User: The target is a bacterial PilZ domain-containing protein, possibly just one domain of it: MMDSGAGNSAGSDRKGKADRQFHRDYVVLRAIMSINEETPVSCGLMDISVGGAKCKMDFGEPKEKDKILLFVEAIGFRGKGSVIRTYYTPTGLEVAIKFDELQKDIPGKMLQYKIRSHESKLWKKQRR

The starting minibinder is: QKKFKLDFKKFFKKYSNDREKMQKELIEIVNKDYGIKNFDPDDPEDQEELKAILRQIYPGLSKKDKKEFRRIMIFLSGLDEAQKKMSQ

Predicted structure:
Amino acid sequence: MMDSGAGNSAGSDRKGKADRQFHRDYVVLRAIMSINEETPVSCGLMDISVGGAKCKMDFGEPKEKDKILLFVEAIGFRGKGSVIRTYYTPTGLEVAIKFDELQKDIPGKMLQYKIRSHESKLWKKQRR
Amino acid sequence: QKKFKLDFKKFFKKYSNDREKMQKELIEIVNKDYGIKNFDPDDPEDQEELKAILRQIYPGLSKKDKKEFRRIMIFLSGLDEAQKKMSQ
């Protein structure tokens, strides 16, 4: 299965040590992004705040000033913004997005997600 | 590379009900041209190599093929339900 956005990448023993030093590759949630109103592309949400987000692109090369619509189903988030910076890394293209409007409900959405995620992990752990 | 020729629309239609099989078939097709030997889908280094290859393939695709490629990748990532909600 091809999964670039889950933040659940396995196999991180030695890369875990490097990842702690350079956690810029860490993906928290899967997301999809429409660039300039085209069919969306999958991406990994690395960071999100009321003012913007940072995403790891599976494919495509959003450029500065491109208009985007970001959708993160796990937290029920949909937001428009523009690309303000791009970073080429060994693991792919990362883009910084500034939202058109402040997304004040993001802290609550992220808190609710963390609560659900913690409860789900306890449930699966007991089954195992 | 330009060797990577695939009818993405027919490919998606053929495998759209079986993510595991679609991934397996895509990997076989990629391996014919790019040689990821002994691909292990549970090995994160193999997954990163596959992603790197797909990133090389994507820019050379026609606009029509890019659209279908993105659809395939969303399905393989399990994001097809999210895509429906996004477009509402």

Every structure and binding outcome here is computed, and none is measured.

In the first round, do Q23F, R55M, L79Y and A82I enhance predicted affinity over the starting design?

Advisor: No, it is greatly diminished, and the variant has no reliable pose. In the parent, binder Arg55 hydrogen-bonds to the target's Asp58 backbone, Leu79 rests on target Ile32, and Ala82 lies against target Phe71 and Glu73. Gln23 has no steady contact. Methionine cannot donate that hydrogen bond, and the larger side chains at 79 and 82 may crowd the surface, but no single edit can be blamed.

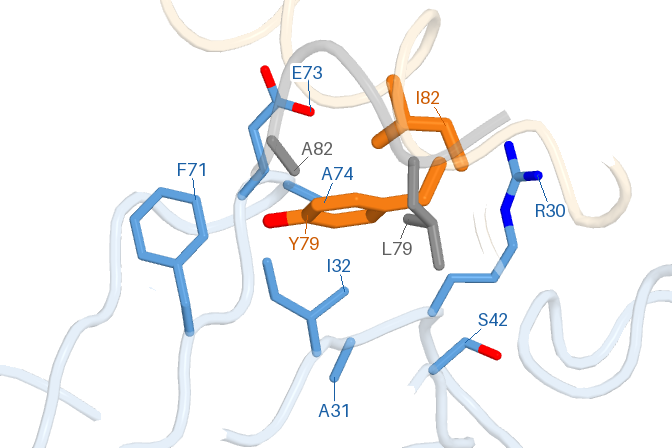
L79Y and A82I on the parent's pose near target Ile32, Phe71 and Glu73, with old side chains gray, new ones orange and target residues blue. Here and below, any dashes link polar atoms that lie close in one sampled model; the text follows the consensus of the predictions, so the two can differ.

User: Do Q47M and K51Y undermine what the parent does well?

Advisor: Yes, predicted binding falls. Both positions are in the binder's third helix and lack steady contacts in the parent. Tyr51 now reaches target Arg30, but the pose shifts: binder Leu54 leaves target Phe59, and binder Arg55 comes close to the like charge of Arg30. Those changes may outweigh the new contact.

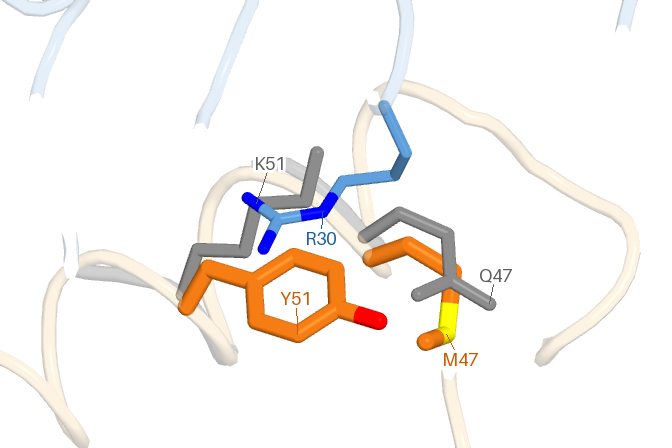
K51Y and Q47M with target Arg30, the old binder laid onto the new pose.

User: Should Q23K and Q83R be avoided?

Advisor: Not necessarily; the pair is predicted to be neutral. Binder position 23 still has no steady contact, and Arg83, in the fifth helix, leans on target Pro40 as the glutamine does. Binder Ile74 loses touch with target Ile32 at no evident cost. The parent stays.

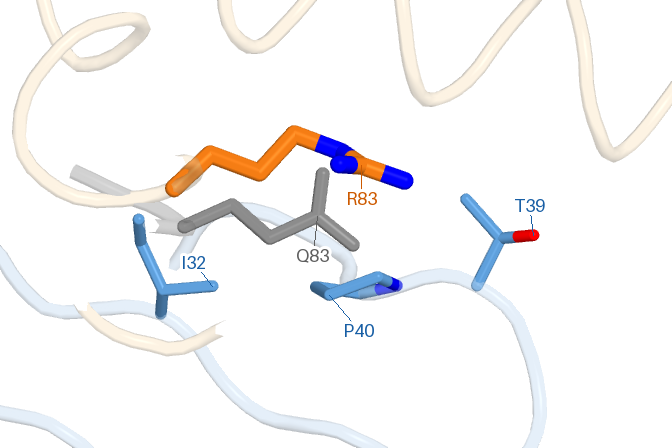
Q83R beside target Ile32, Thr39 and Pro40.

User: Weaker or stronger: the binder with S77E?

Advisor: Stronger, by prediction. Ser77, in the binder's fourth helix, only grazes target Ser42. The longer glutamate hydrogen-bonds to that serine and forms a salt bridge with target Arg30, both on strands. The pose shifts, giving up a few contacts while binder Lys51 pairs with target Asp58. Supplying Arg30 with an opposite charge probably drives the gain. S77E is carried forward.

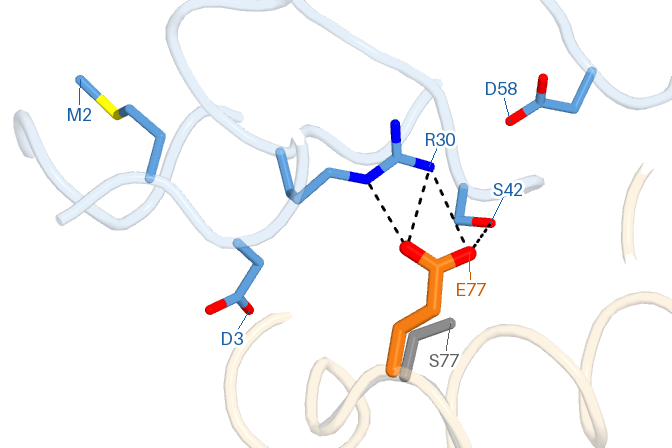
S77E with target Arg30, Ser42 and Asp58.

User: Does the variant with K21L, E45D, R70F and S87K show enhanced affinity over the new parent?

Advisor: Yes, predicted affinity is enhanced. In the binder's fourth helix, Phe70 gives up the arginine's hydrogen bond to the target's Thr39 backbone but spreads across Thr39, Pro40 and Val41, a largely nonpolar patch suited to an aromatic ring. Binder Asp45 pairs with target Arg24, whereas the glutamate pairs with Arg20. Binder Lys87 just brushes target Arg78, and position 21 has no steady contact either way. The ring is a plausible contributor, though this round cannot divide the credit. All four edits are kept.

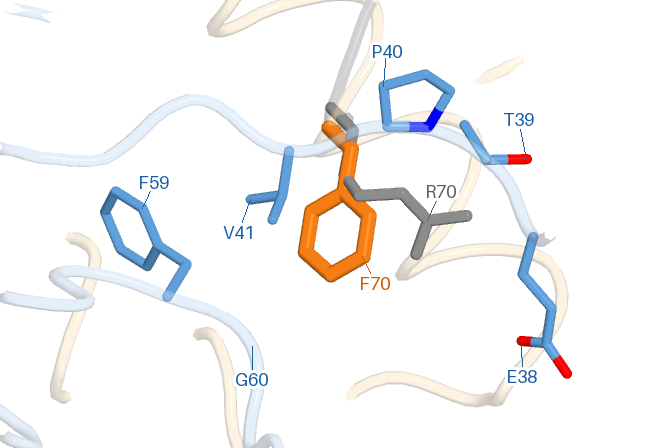
R70F among target Thr39, Pro40, Val41, Phe59 and Gly60.

User: Does K51M undermine the parent's binding?

Advisor: No, it keeps pace in the predictions. Binder Lys51 forms a salt bridge with target Asp58 but also sits near the positive Arg30. Methionine removes both attraction and repulsion and lies against target Asp58 and Phe59. Elsewhere, the binder gains contacts with target Glu61 and loses its salt bridge to Arg24. The exchanges seem to cancel, and Lys51 stays.

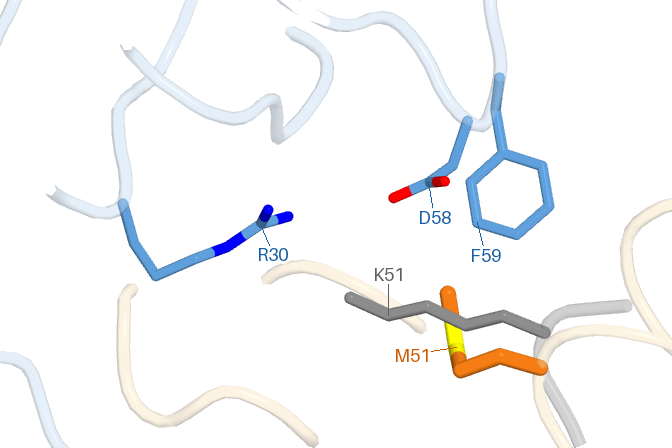
K51M with target Arg30, Asp58 and Phe59.

User: Should E68V and Q83E be avoided?

Advisor: No, together they boost predicted binding. The contacts do not really explain why: binder position 68 has no steady partner before or after, and position 83 only skims target Ile32 and Pro40 either way. Farther off, binder Glu49 gains contact with target Phe22, while Lys85 loses a backbone hydrogen bond to target Arg78. Both edits join the parent.

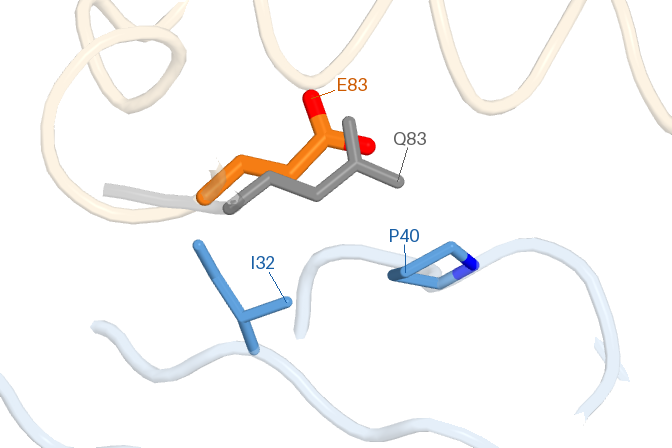
Q83E near target Ile32 and Pro40.

User: Weaker or stronger with K87F?

Advisor: Much weaker in the model, with no dependable pose. In the parent, Lys87, near the end of the binder's fifth helix, rests against target Pro40. Serine and lysine are both accommodated here, so a rigid, bulky ring may simply not fit this edge of the interface.

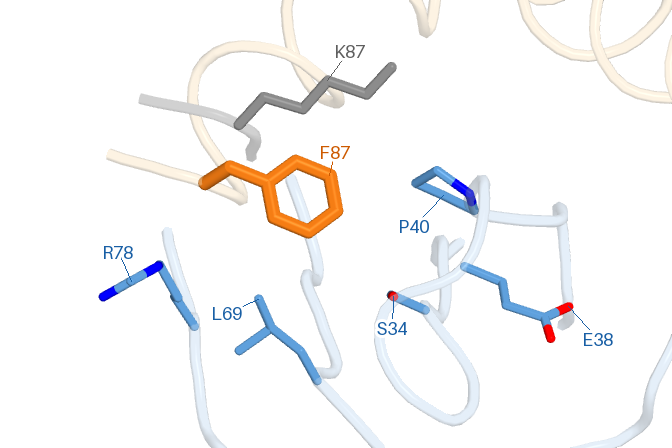
K87F with target Ser34, Pro40, Leu69 and Arg78.

User: Do E48G, L54R, A82K and Q88I enhance affinity over the parent?

Advisor: No, predicted affinity is sharply diminished, and the complex cannot be placed with confidence. In the parent, binder Glu48 touches target Phe22, Leu54 meets target Phe59, Ala82 sits against target Phe71 and Glu73, and Gln88 grazes target Arg78. Putting long, charged side chains at 54 and 82 could spoil close nonpolar packing, and glycine could loosen the third helix. Their effects cannot be separated.

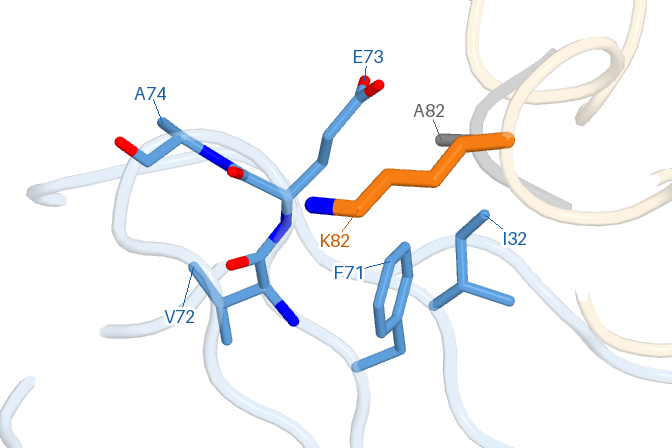
A82K laid onto the parent's pose beside target Ile32, Phe71 and Glu73.

User: Does E83A undermine what the parent does well?

Advisor: No, it is predicted to keep pace. Binder Glu83 makes only glancing contact with target Ile32 and Pro40, and alanine still brushes Ile32. The acid therefore looks dispensable, which argues against its charge explaining the earlier gain from E68V and Q83E. The parent keeps Glu83.

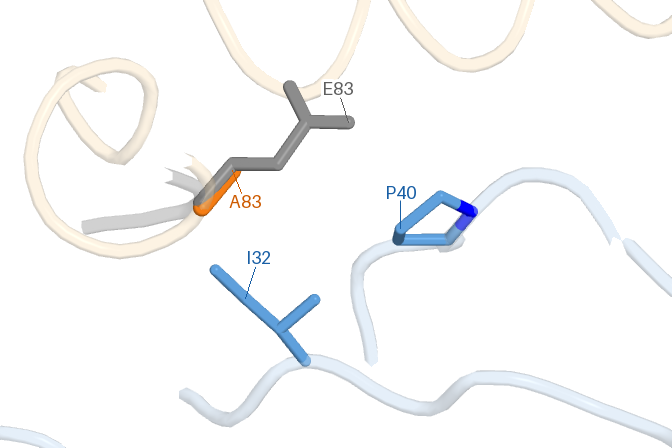
E83A near target Ile32 and Pro40.

User: Should D46R and R55H be avoided?

Advisor: As a pair, yes; predicted binding drops. Binder Asp46 forms salt bridges with Lys17 and Arg20 in the target's basic N-terminal stretch, and arginine finds no steady partner there. Binder His55 stays against target Phe59 but replaces the salt bridge to Asp58 with a hydrogen bond to its backbone. The pose shifts, and binder Asp45 parts from target Arg24. Lost charge pairing is the likely cause, though either edit could be responsible.

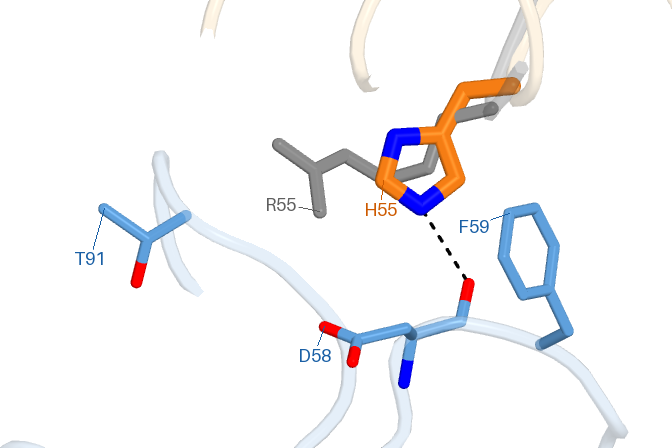
R55H with target Asp58, Phe59 and Thr91.

User: Weaker or stronger: the binder with D45N, E48S, L54E and R55N?

Advisor: Far weaker by prediction, leaving no trustworthy pose. All four lie in the binder's third helix. In the parent, Asp45 and Glu48 touch target Phe22, and Asp45 pairs with target Arg24. Leu54 and Arg55 meet target Phe59, and Arg55 pairs with Asp58. The edits remove the charges behind those salt bridges and put an acid beside an aromatic ring, so the damage may be cumulative.

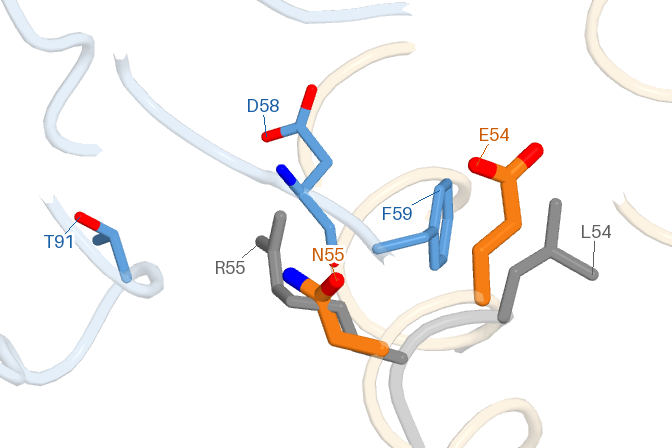
R55N and L54E laid onto the parent's pose near target Asp58, Phe59 and Thr91.

User: Does the variant with I74E and A82V show enhanced affinity?

Advisor: No, computed affinity is greatly diminished, and no convincing pose emerges. Binder Ile74 covers target Pro40, Val41 and Ser42, where a glutamate would probably be partly buried and stripped of water. Valine adds branched bulk where binder Ala82 meets target Phe71 and Glu73. Every variant enlarging Ala82 has fared badly, but always with other edits, so a size limit is only a suspicion.

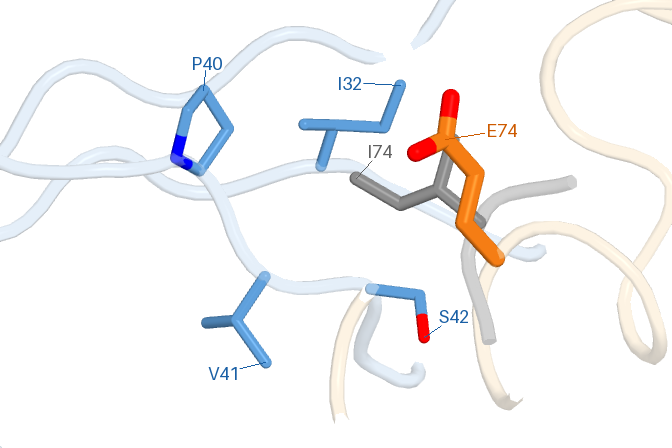
I74E laid onto the parent's pose with target Ile32, Pro40, Val41 and Ser42.

User: Does D45E undermine the parent?

Advisor: No, predicted binding holds level. Binder Asp45 touches target Phe22 and pairs with Arg24, while the longer glutamate lies against Arg20 instead. Either acid seems acceptable beside this loop. Since this reverses E45D, that edit probably contributed little to the gain it accompanied. Asp45 stays.

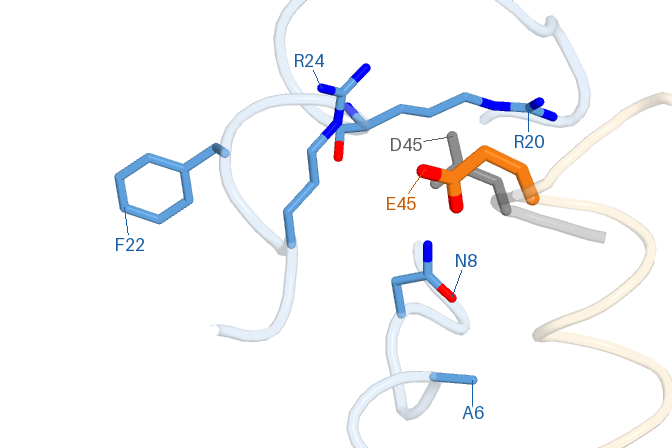
D45E with target Arg20, Phe22 and Arg24.

User: Should E49V be avoided?

Advisor: Yes, modelled binding drops. Glu49, in the binder's third helix, forms a salt bridge with target Arg20 and lies against Phe22. Valine keeps neither contact, and binder Lys51 also slips off target Phe59. This lone edit suggests that the glutamate's reach and charge are useful against the basic loop.

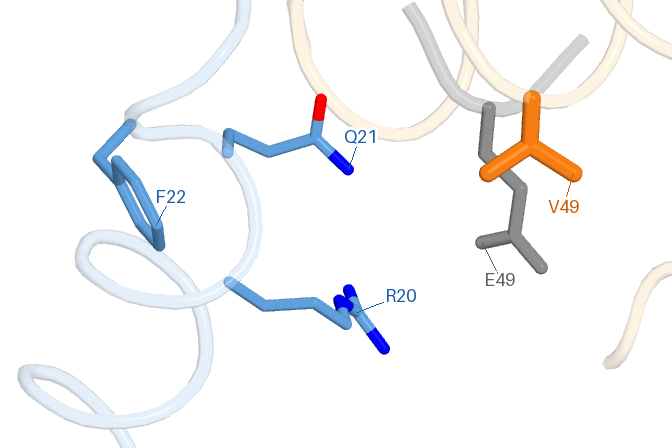
E49V beside target Arg20, Gln21 and Phe22.

User: Weaker or stronger with F70A?

Advisor: Weaker, according to the prediction. Binder Phe70 spans two parts of the target, touching Thr39, Pro40 and Val41 on one side and Phe59 and Gly60 on the other. Alanine reaches only Val41. Binder Lys51 and Arg55 also lose hold of Phe59, so the ring appears to support neighbouring contacts as well as making its own.

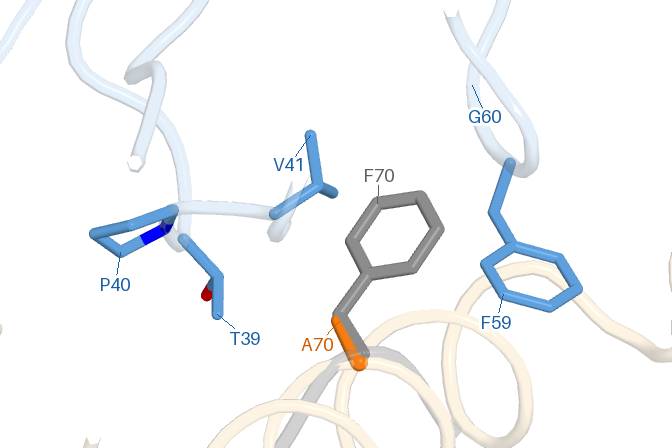
F70A among target Thr39, Pro40, Val41, Phe59 and Gly60.

User: Do L6F, K37E, F70L and E77D enhance affinity over the parent?

Advisor: No, predicted affinity is greatly diminished. Binder Leu70 retains target Val41 and Phe59 but covers less than the ring. Binder Asp77 keeps the links to target Arg30 and Ser42, yet sits close to the like charge of Asp58, which loses its salt bridge with binder Arg55. In the binder's loops, K37E removes a faint contact with target Lys17, and position 6 has no steady contact. The drop exceeds that of F70A, so the other edits probably share the blame.

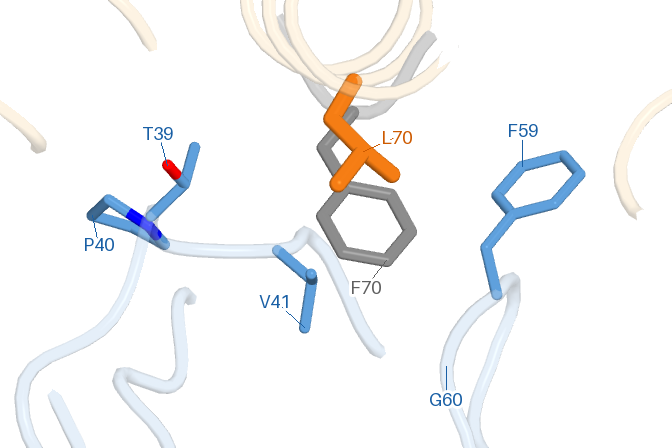
F70L with target Thr39, Pro40, Val41, Phe59 and Gly60.

User: Do K51H, F69S, K85R and M86L undermine what the parent does well?

Advisor: Yes, severely in the predictions, and no reliable pose remains. In the parent, binder Met86 nestles among target Ile32, Met33, Ser34, Pro40, Leu69 and Phe71, where a shorter, branched leucine may fit poorly. Binder Lys85 lies on target Phe71 and pairs with Glu73, and Lys51 pairs with target Asp58. Serine also removes the ring that binder Phe69 sets against target Phe59. The loss of nonpolar packing is a reasonable suspect, but no edit is isolated.

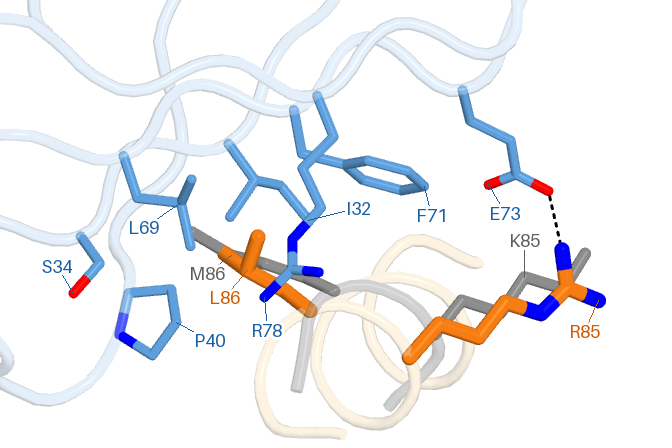
M86L and K85R with target Ile32, Leu69, Phe71, Glu73 and Arg78.

User: Which design comes out best overall?

Advisor: The parent established by E68V and Q83E, which also carries S77E, K21L, E45D, R70F and S87K. It is predicted to bind far better than the start, with a confidently modelled interface.

Its sequence is: QKKFKLDFKKFFKKYSNDRELMQKELIEIVNKDYGIKNFDPDDPDDQEELKAILRQIYPGLSKKDKKVFFRIMIFLEGLDEAEKKMKQ

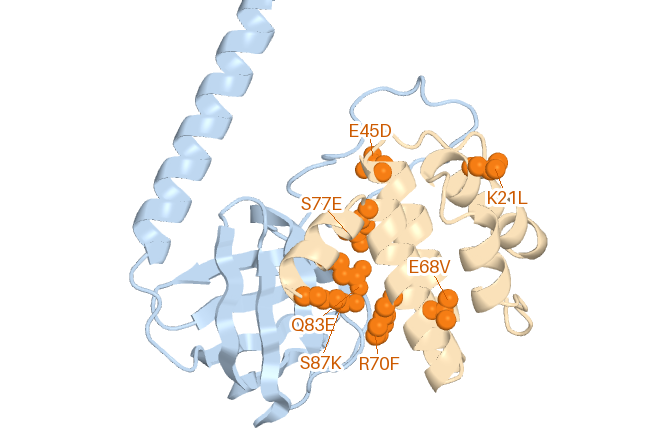
The whole final complex, with the target pale blue, the binder pale orange and side chains that differ from the start as orange spheres.

User: What does this target want from a binder?

Advisor: The predictions favor nonpolar packing flanked by matched charges. Binder Leu54, Tyr58, Phe69 and Met73 gather around target Phe59, while an aromatic ring at binder position 70 links that cluster to target Thr39, Pro40 and Val41, with Ile74 alongside. Binder Leu79, Ala82 and Met86 cover the strand surface around target Ile32 and Phe71.

Among the charges, the predictions favor binder Glu77 facing target Arg30 and Ser42, and acids at binder positions 45, 46 and 49 facing target Lys17, Arg20 and Arg24. Binder Arg55 and Lys85 complement target Asp58 and Glu73. Single edits give the firmest support to Glu77, Phe70 and Glu49, while binder position 45 accepts either acid, 51 accepts methionine and 83 tolerates varied side chains.

The predictions argue against shrinking the binder's Phe70, replacing Glu49 with valine or putting phenylalanine at 87. More tentatively, since the evidence comes from combined edits, they disfavor charges at binder positions 54 and 74, a positive charge at 46 and extra bulk at 82.